The target is a RimJ/RimL family protein N-acetyltransferase from the bacterium Granulicella aggregans, or possibly one domain of it. Enzymes of this family transfer an acetyl group from acetyl-CoA to other molecules. Every structure and every outcome below is computed, judged from the predicted binding interface; none is measured.

Target sequence: MHIRNAKQEDIPHIVRLEHRHEFHTFIGTWPEAKHAKTFADEDSAYLVVEDDEQEVVGYAILLGVASTDQSIELKRVVISAPGQGHGKQLLHFIANRVFNEYKAHRLFLDVYETNPRAKHVYATFGFAVDGVLREAAFRDGHFYSMTLMSILDREYHARHSTGA

The binder is an antibody Fv, a heavy-chain and a light-chain variable domain. Numbering runs sequentially along each chain as shown, so it differs from standard antibody schemes.

Starting binder, heavy chain then light chain: VH: QVQLVQSGAEVKKPGASVKVSCKASGYTFLNHAIHWVRQAPGQGLEYMGWILPKYGLTNYAQKFQGRVTMTRDTSISTVYMEVRRLRSDDTAVYYCATSLENTSVWGQGTLVTVSS VL: DIVMTQSPSSLSASVGDRVTITCRASQNGPIDVHWYQHEPGKAPKLLIYAADLLGGGVTSRFSGSGSGTDFTLTISTLQPEDFATYYCLQVSKNPFTFGGGTKVDIK

Here is the predicted structure of the unmutated complex.
């Protein structure tokens, strides 16, 4: 598994991954034009995950990387290829980028109520629940609640003994 | 190379204090907690607490509250762990450790012997 | 504090055996666990982090599994260098706490 900064040519692959049926109730979706605009924004960062055959099998979107509040949103994270710990490895990479490179104070995210597995992964990593965003997402005629979760730099650094 | 180098072995009497140093090199000292772990003879590993050098923020295991103080000197990338009011059951090898991504780095250990 | 109950406390095994070591946390909730190998006279070595991720430079005959309160370290094919004491460490709730250790001896 290899994680790299995204390139403009990755955007169509990201859109295909994002719209796959198995993710429908777990993530929001954007049209390609919105991805292109966000990718070009200096306050945003895109990461791409490649498998051993160099196929794009995941991506992540960070928003607010230049925020004066030093609070970065993990807006989206998608892994399509099944494998031991690929999602955890991506999360560890993201947190390292956020706290050590961007030097943020806070990393936060939303988890759909329909995705208890992701909520468990984030909680185990050290994210705390900030609250519930009641019926904050609308998809296919249904409103979904989302759990707001965050981790602070001091919590990350105390716990980032994921080895040395 | 990431490295933690600890101060040398010490022999103390009950009631005294010991201060063990742990000097870090090869990584961003401020951004990683230094953890302290000890092992008494014939016993398992015992977690003591951590210090985060950036803030001087500490957390101590309940057993050590009030007897252990961890401090740092950021100018020389060094943390210190002091145990006060030593008892014979504080005889142990004391380790400092830090974590970087998917590996751990440990100091060489410091034997502290408490005997009358 | 979260108590990590590790079992067995010791075992005897032969080279080539499959070895399984367990840890159980005393409290429910999201528990994250690391596994360490400790040989006398050396510093501990990280084997597994985040319950099931292989530490850097660690041979793939080591694996971790588990979630909730129950965690397992497995050595698929025991080698001579694997005779050591193994510890789990929970890193979810301060203070972090080690399991009691499992000594793996030559049969």
């Amino acid at each position: 598994m290899h994680i790299r900064n995204a390139k403009q040519e990755d955007i169509p692959h990201i859109v295909r991954l994002e719209h796959r049926h198995e993710f429908h109730t777990f993530i929001g979706t954007w049209p390609e034009a919105k991805h292109a605009k966000t990718f070009a924004d200096e306050d945003s960062a895109y990461l791409v995950v490649e498998d051993d055959e160099q196929e794009v099998v995941g991506y992540a979107i960070l928003l607010g990387v230049a925020s004066t509040d030093q609070s970065i949103e993990l807006k989206r994270v998608v892994i399509s290829a099944p494998g031991q710990g690929h999602g955890k490895q991506l999360l560890h990479f993201i947190a390292n980028r956020v706290f050590n490179e961007y030097k943020a104070h806070r990393l936060f995210l939303d988890v759909y109520e329909t995705n208890p597995r992701a909520k468990h992964v984030y909680a185990t990593f050290g994210f705390a629940v900030d609250g519930v965003l009641r019926e904050a997402a609308f998809r296919d005629g249904h409103f979904y609640s989302m759990t707001l979760m965050s981790i602070l730099d001091r919590e990350y650094h105390a716990r980032h003994s994921t080895g040395a | 190379q990431v490295q933690l180098v600890q101060s040398g072995a010490e022999v103390k009497k009950p009631g005294a204090s010991v201060k063990v140093s742990c000097k870090a090199s090869g990584y961003t000292f401020l951004n990683h907690a230094i953890h302290w772990v000890r092992q008494a003879p014939g016993q398992g590993l015992e977690y003591m607490g951590w210090i985060l050098p950036k803030y001087g923020l500490t957390n101590y295991a309940q057993k050590f509250q009030g007897r252990v103080t961890m401090t740092r000197d950021t100018s020389i990338s060094t943390v210190y762990m002091e145990v006060r009011r030593l008892r014979s059951d504080d005889t142990a090898v004391y380790y400092c450790a830090t974590s970087l991504e998917n590996t751990s780095v440990w100091g060489q250990g410091t034997l502290v012997t408490v005997s009358s | 504090d979260i108590v990590m109950t590790q079992s067995p406390s010791s075992l005897s095994a032969s080279v080539g055996d499959r070895v399984t070591i367990t840890c159980r946390a005393s409290q429910n909730g999201p528990i994250d666990v690391h596994w360490y190998q400790h040989e006398p006279g050396k510093a501990p070595k990280l084997l597994i982090y985040a319950a099931d991720l292989l530490g850097g430079g660690v041979t793939s005959r080591f694996s971790g599994s588990g979630s909730g309160t129950d965690f397992t370290l497995t050595i698929s094919t025991l080698q001579p260098e694997d005779f050591a004491t193994y510890y789990c460490l929970q890193v979810s709730k301060n203070p972090f706490t080690f399991g009691g250790g499992t000594k793996v001896d030559i049969k």

The site combines helical surface with nearby loops. The heavy chain sits over the target's D153, R154, H157 and A158, with S161 at the edge. The light chain covers G85, K88, Q89 and H92, then A123, T124 and R159. The surface is rich in positive charge and histidine, with D153 as an acidic exception. In the starting model, heavy-chain K54 pairs with the target's D153, and light-chain D52 pairs with its K88. Each variant below is built on the template, the best design so far.

## Variant 1: heavy-chain L52Y

Heavy-chain L52 lies in CDR-H2, where its greasy side chain packs against the target's R154 and H157. The change puts a larger, polar-tipped aromatic ring there.

All told, the L52Y variant is predicted to bind the target more weakly, so the template stays as it was. Y52 keeps both contacts and adds a hydrogen bond to the target's D153. Meanwhile, heavy-chain Y55 loses its packing on R154 and heavy-chain N31 its packing on H157. The bulkier ring may disturb its neighbors, costing more than the new bond returns.

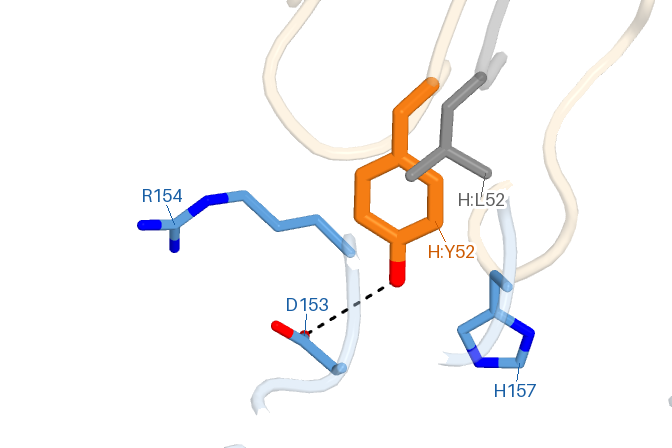
Close-up of heavy-chain L52Y near the target's D153, R154 and H157, with the old side chain gray, the new one orange and the target's residues blue. Only one of the repeated predictions is pictured each time, with dashes for its possible hydrogen bonds; a bond that most other predictions lack is treated as absent in the text.

## Variant 2: heavy-chain T103N

Heavy-chain T103 is in CDR-H3 and has no steady contact with the target. The change swaps its small side chain for a polar amide.

T103N appears to improve predicted binding to the target, and it joins the template. N103 itself only grazes the target's G163. The clearer difference is at heavy-chain E101, which now packs on the target's H160 and hydrogen-bonds to it. The benefit may therefore be indirect, through a neighboring acidic residue that suits a histidine.

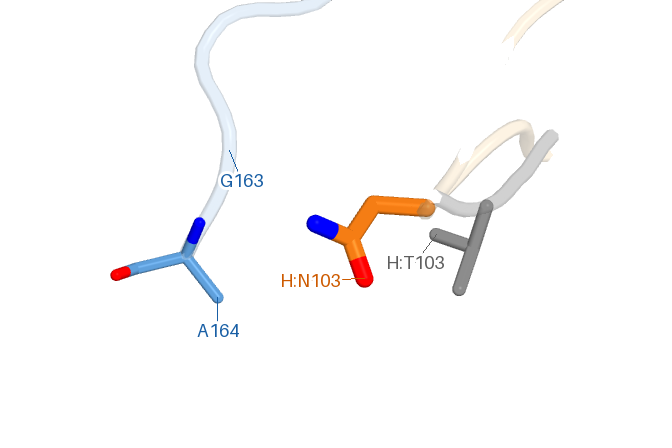
Close-up of heavy-chain T103N near the target's G163 and A164.

## Variant 3: heavy-chain K54N and S99T, light-chain I31N and D32E

Four changes arrive together. Heavy-chain K54 forms a salt bridge with the target's D153, and heavy-chain S99 packs on S161. In CDR-L1, light-chain D32 packs on T124, which I31 only grazes.

With these four changes, the binder is predicted to bind the target much less tightly, and the template is kept. The model finds no reliable placement for this variant, so there are no new contacts to read. N54 lacks the positive charge that K54 offers D153, which may contribute, but the four effects cannot be separated.

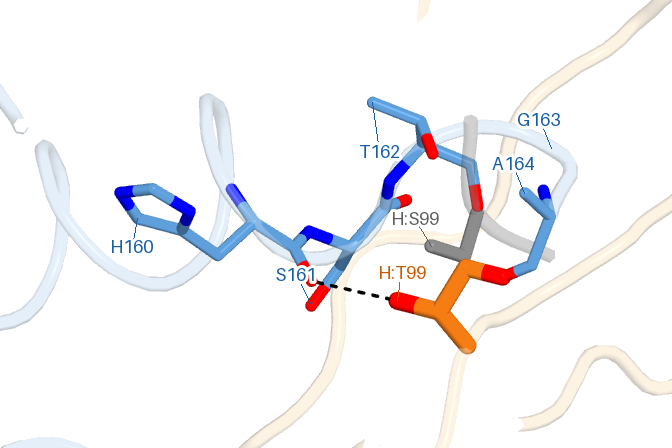
Close-up of heavy-chain S99T near the target's H160, S161, T162, G163 and A164.

## Variant 4: heavy-chain L52Q

This change returns to heavy-chain L52, still packed on the target's R154 and H157, and replaces it with a polar glutamine.

L52Q on the target: a probable, large impairment by prediction. The template does not change. No trustworthy docked arrangement emerges, so Q52's contacts are unknown. A likely factor is polarity, since glutamine is a poorer packing partner than leucine.

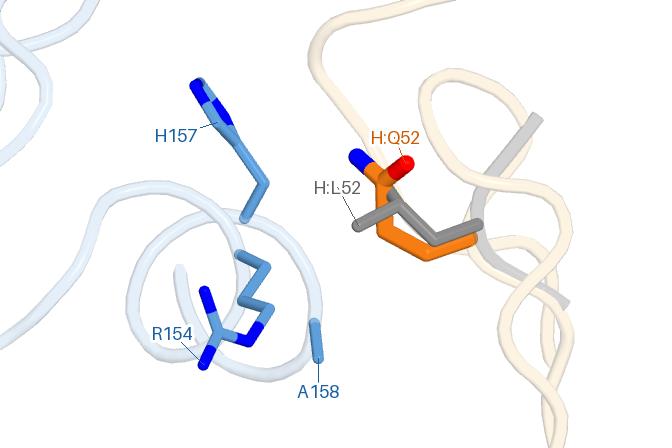
Close-up of heavy-chain L52Q, laid onto the earlier design's pose, near the target's R154, H157 and A158.

## Variant 5: light-chain P30M

Light-chain P30, in CDR-L1, packs on the target's A123 and T124. Methionine is also hydrophobic, but longer and more flexible.

Should P30M be made, recognition of the target is predicted to deteriorate sharply, so P30 remains in the template. The interface is not confidently modelled, and the contacts give no direct explanation. The longer side chain may simply fit less well beside these small target residues.

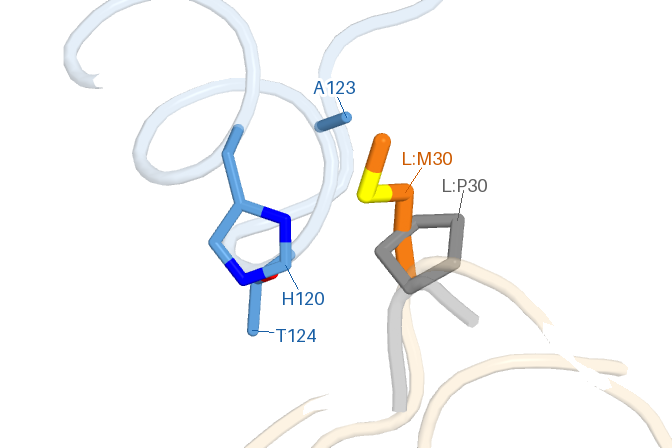
Close-up of light-chain P30M near the target's H120, A123 and T124.

## Variant 6: heavy-chain L52P and light-chain L53V

One change falls on each chain. Heavy-chain L52 packs on the target's R154 and H157; light-chain L53, in CDR-L2, packs on G85, K88 and Q89.

All told, the paired variant is predicted to bind the target far more weakly, and neither change is carried forward. Again the model gives no dependable pose. Both replacements are smaller than leucine and may fill less of the surface, though the pair does not show which one matters more.

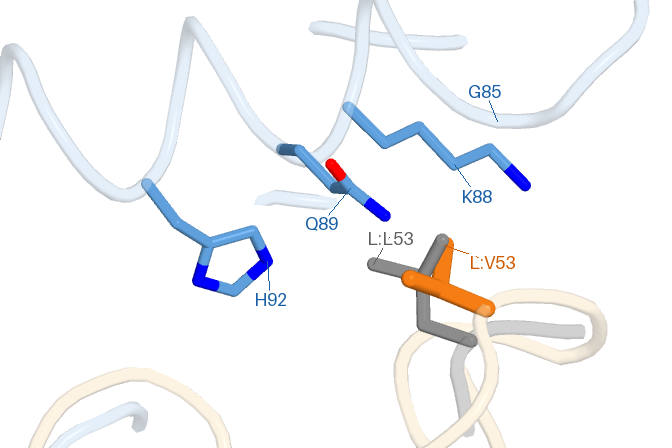
Close-up of light-chain L53V near the target's G85, K88, Q89 and H92.

## Variant 7: heavy-chain S99T and N103T, light-chain D32N and D52E

Heavy-chain S99 packs on the target's S161, and N103 grazes G163. Light-chain D32 packs on T124, while D52 forms a salt bridge with K88. N103T restores the starting residue.

This combination appears to impair predicted binding to the target severely, leaving the template intact. Its position on the target is too uncertain to interpret. D52E preserves negative charge and D32N removes it, but nothing here isolates either effect.

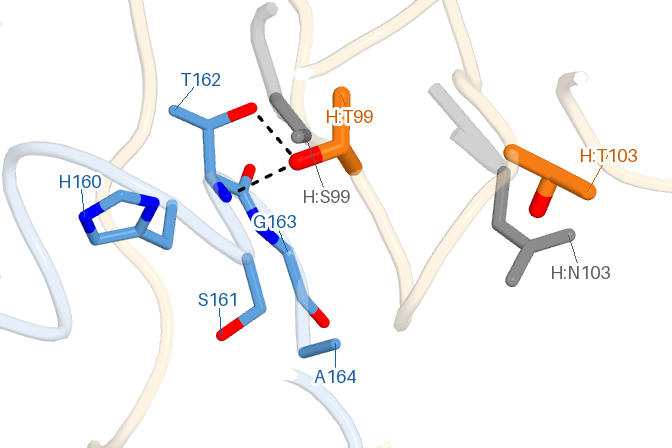
Close-up of heavy-chain S99T and N103T near the target's H160, S161, T162, G163 and A164.

## Variant 8: light-chain P30I

Light-chain P30 still rests on the target's A123 and T124. This time the replacement is isoleucine, a branched hydrophobic residue.

With P30I, the binder is predicted to bind the target much less tightly, so proline stays. No settled pose is available. Isoleucine and methionine are both hydrophobic, so greasiness alone does not appear to be enough here; the contacts do not say what else proline supplies.

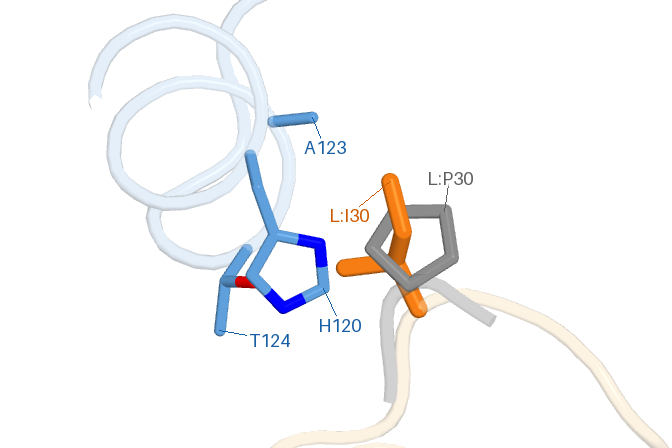
Close-up of light-chain P30I near the target's H120, A123 and T124.

## Variant 9: heavy-chain N31D and H32S

Both changes are in CDR-H1. The backbone of heavy-chain N31 hydrogen-bonds to the target's H157, while H32 packs on T162.

N31D with H32S on the target: a probable improvement by prediction, and both changes enter the template. D31 keeps the backbone bond and gains a salt bridge with the target's K103. S32 makes only light contact with H157 and T162. The new pairing of opposite charges is a plausible reason for the gain, although H32S is not tested separately.

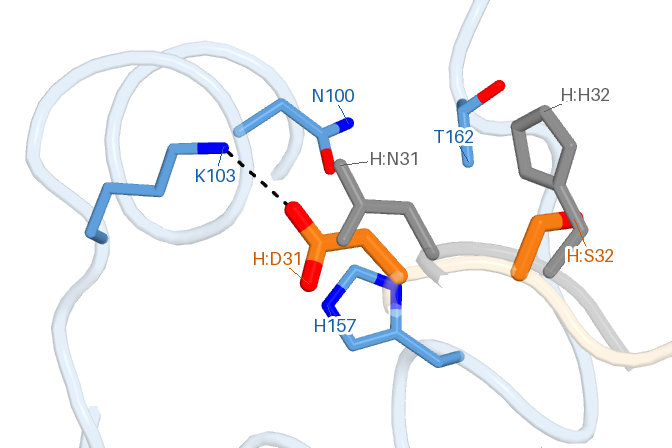
Close-up of heavy-chain N31D and H32S near the target's N100, K103, H157 and T162.

## Variant 10: heavy-chain L52I, light-chain I31L, D52E and L53F

Heavy-chain L52 packs on the target's R154. On the light chain, I31 grazes T124, D52 pairs with K88, and L53 packs on G85, K88 and Q89.

Should these four changes be made, recognition of the target is predicted to deteriorate greatly, and the template stands. I52 still packs on R154, L31 still grazes T124, and E52 still pairs with K88. F53 loses contact with G85, while the backbone bonds from light-chain A50 to K88 and from heavy-chain D31 to H157 disappear. The larger F53 ring may fit less well, but the changes remain entangled.

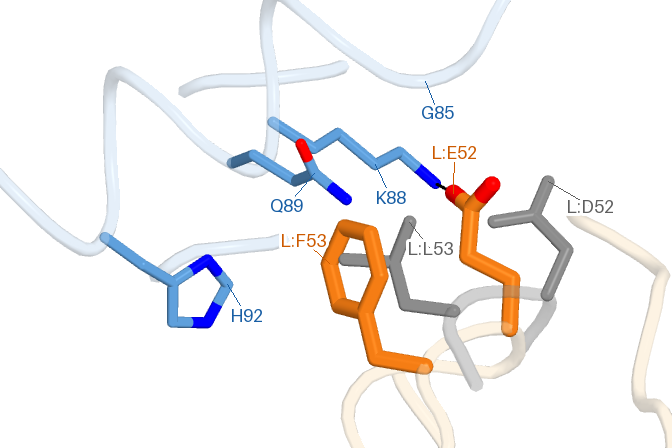
Close-up of light-chain L53F and D52E near the target's G85, K88, Q89 and H92.

## Variant 11: heavy-chain A33T and E101Y

Heavy-chain A33 shares a backbone-to-backbone hydrogen bond with the target's H157. Heavy-chain E101 packs on H160, and its side chain hydrogen-bonds to H160 and to the backbone of S161.

All told, this variant is predicted to bind the target far more weakly, so both original residues stay. T33 packs on A158, and its side chain bonds to the backbone of H157 and A158. Y101 packs on H92 and H160 but loses E101's hydrogen bonds. Losing the acidic group beside a histidine may hurt, though A33T could also contribute.

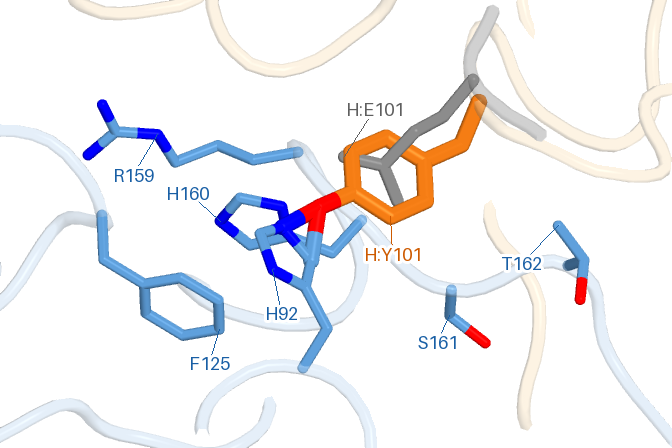
Close-up of heavy-chain E101Y near the target's H92, F125, R159, H160, S161 and T162.

## Variant 12: heavy-chain S99G, E101D, N102T and N103T

All four changes are in CDR-H3. S99 grazes the target's S161, E101 bonds to H160 and S161, N102 bonds to S161 through its backbone, and N103 has no steady contact.

The combination appears to improve predicted binding to the target, and all four changes join the template. D101 keeps the acidic contact with H160 and bonds to S161 through both side chain and backbone. T102 packs on H92 and bonds to S161; T103 adds a backbone bond to S161. This denser polar network may explain the gain, but the credit belongs to the group.

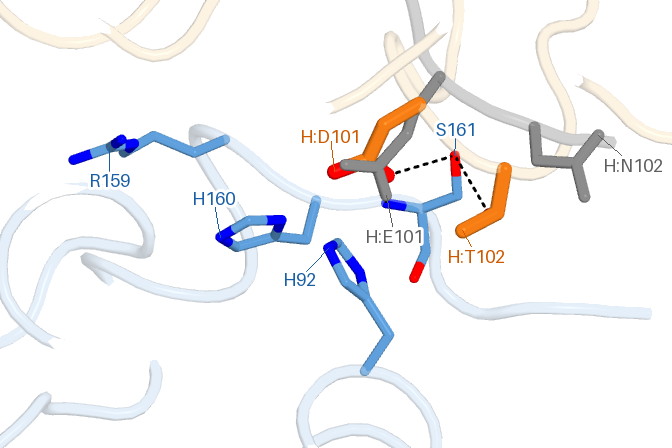
Close-up of heavy-chain E101D and N102T near the target's H92, R159, H160 and S161.

## Variant 13: heavy-chain Y55K and light-chain L53Y

Heavy-chain Y55 packs on the target's D153 and R154 and hydrogen-bonds to D153. Light-chain L53 packs on G85, K88 and Q89.

With this pair, the binder is predicted to bind the target much less tightly, and the template is retained. Y53 keeps its packing and adds side-chain bonds to the backbone of G85, K88 and Q89. K55, however, finds no steady contact, and neighboring K54 loses its salt bridge with D153. The lost tyrosine contacts may outweigh the light-chain gains.

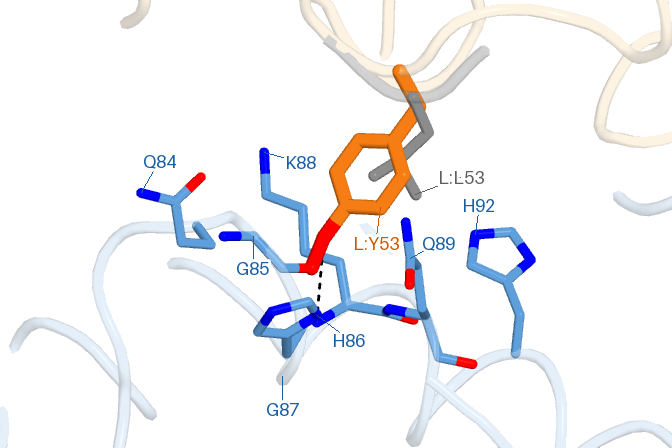
Close-up of light-chain L53Y near the target's Q84, G85, H86, G87, K88, Q89 and H92.

## Variant 14: heavy-chain Y55W and G99H

Heavy-chain Y55 again starts with packing on the target's D153 and R154 and a hydrogen bond to D153. G99 only grazes S161.

Y55W with G99H on the target: a probable, large impairment by prediction. Neither change is kept. W55 packs on D153, R154 and H157 but lacks the bond to D153. H99 packs on S161 and gains a backbone-to-backbone bond with T162, while A33 loses its contacts with H157 and A158. The larger side chains may shift the fit, though their effects are not separated.

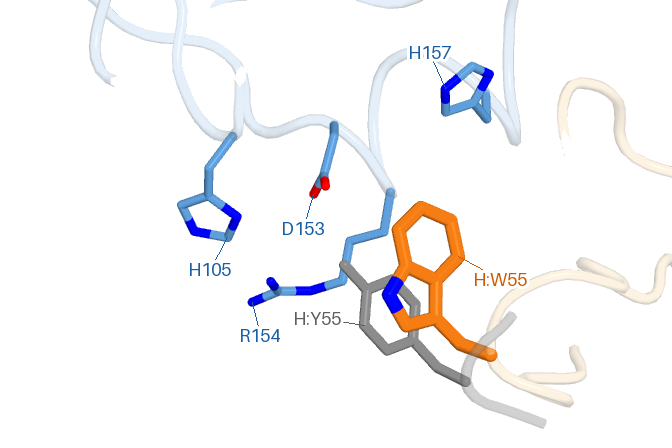
Close-up of heavy-chain Y55W near the target's H105, D153, R154 and H157.

## Variant 15: heavy-chain L52W and Y55D

Heavy-chain L52 packs on the target's R154 and H157. Its neighbor Y55 packs on D153 and R154 and bonds to D153.

Should both changes be made, recognition of the target is predicted to deteriorate greatly, so the template is unchanged. W52 reaches D153, R154 and H157, but D55 makes no steady contact. Placing a negative charge near the target's acidic D153 is a likely drawback, with W52's share unresolved.

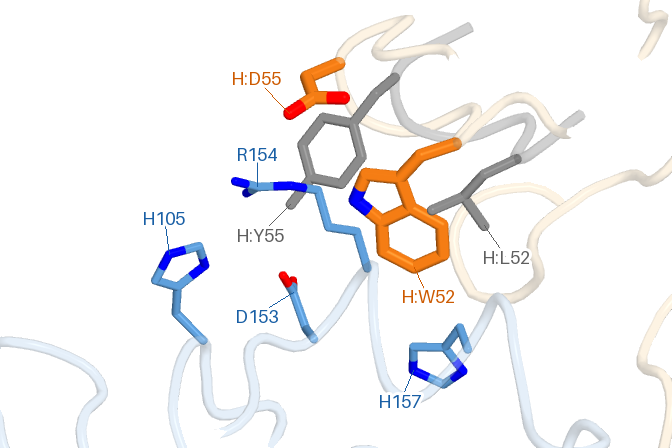
Close-up of heavy-chain L52W and Y55D near the target's H105, D153, R154 and H157.

## The final design

The best design overall is the template set by variant 12. Relative to the start, its heavy chain carries N31D, H32S, S99G, E101D and N102T; position 103 is threonine again, and the light chain is unchanged. It is predicted to bind far better than the starting design, with a confidently modelled interface.

Final binder, heavy chain then light chain: VH: QVQLVQSGAEVKKPGASVKVSCKASGYTFLDSAIHWVRQAPGQGLEYMGWILPKYGLTNYAQKFQGRVTMTRDTSISTVYMEVRRLRSDDTAVYYCATGLDTTSVWGQGTLVTVSS VL: DIVMTQSPSSLSASVGDRVTITCRASQNGPIDVHWYQHEPGKAPKLLIYAADLLGGGVTSRFSGSGSGTDFTLTISTLQPEDFATYYCLQVSKNPFTFGGGTKVDIK

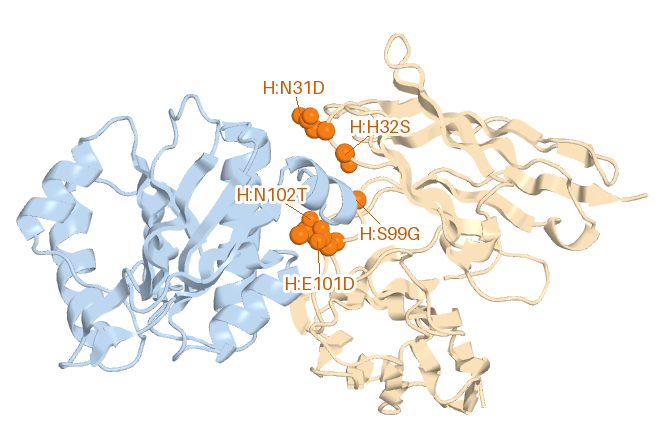
The whole final complex, with the target pale blue, the binder pale orange and the side chains that differ from the start shown as orange spheres.

## What this target wants from a binder

The predictions favor a heavy chain that matches charge and keeps its packing compact. Leucine at position 52 suits the target's R154 and H157: tyrosine and glutamine each do worse alone, while proline, isoleucine and tryptophan fail only in combinations. Y55 packs and hydrogen-bonds beside D153, and K54 supplies the opposite charge. Every replacement tried at either position does worse, always alongside other changes.

Acidic residues suit the basic and histidine-rich parts of the site. Heavy-chain D31 can pair with K103, and D101 can engage H160 and S161, with T102 and T103 adding bonds to S161. These gains come from grouped changes, so their individual shares remain uncertain.

On the light chain, the predictions favor keeping P30 against A123 and T124; both single replacements do much worse. They also favor keeping D52 opposite K88, L53 over G85, K88 and Q89, and D32 near T124 and R159, though the evidence for these three comes only from combinations.

The main things to avoid are polar or bulky replacements at heavy-chain 52, loss of tyrosine at heavy-chain 55, and negative charge beside D153. An added contact is not enough by itself: several variants gain one and are still predicted to bind more weakly.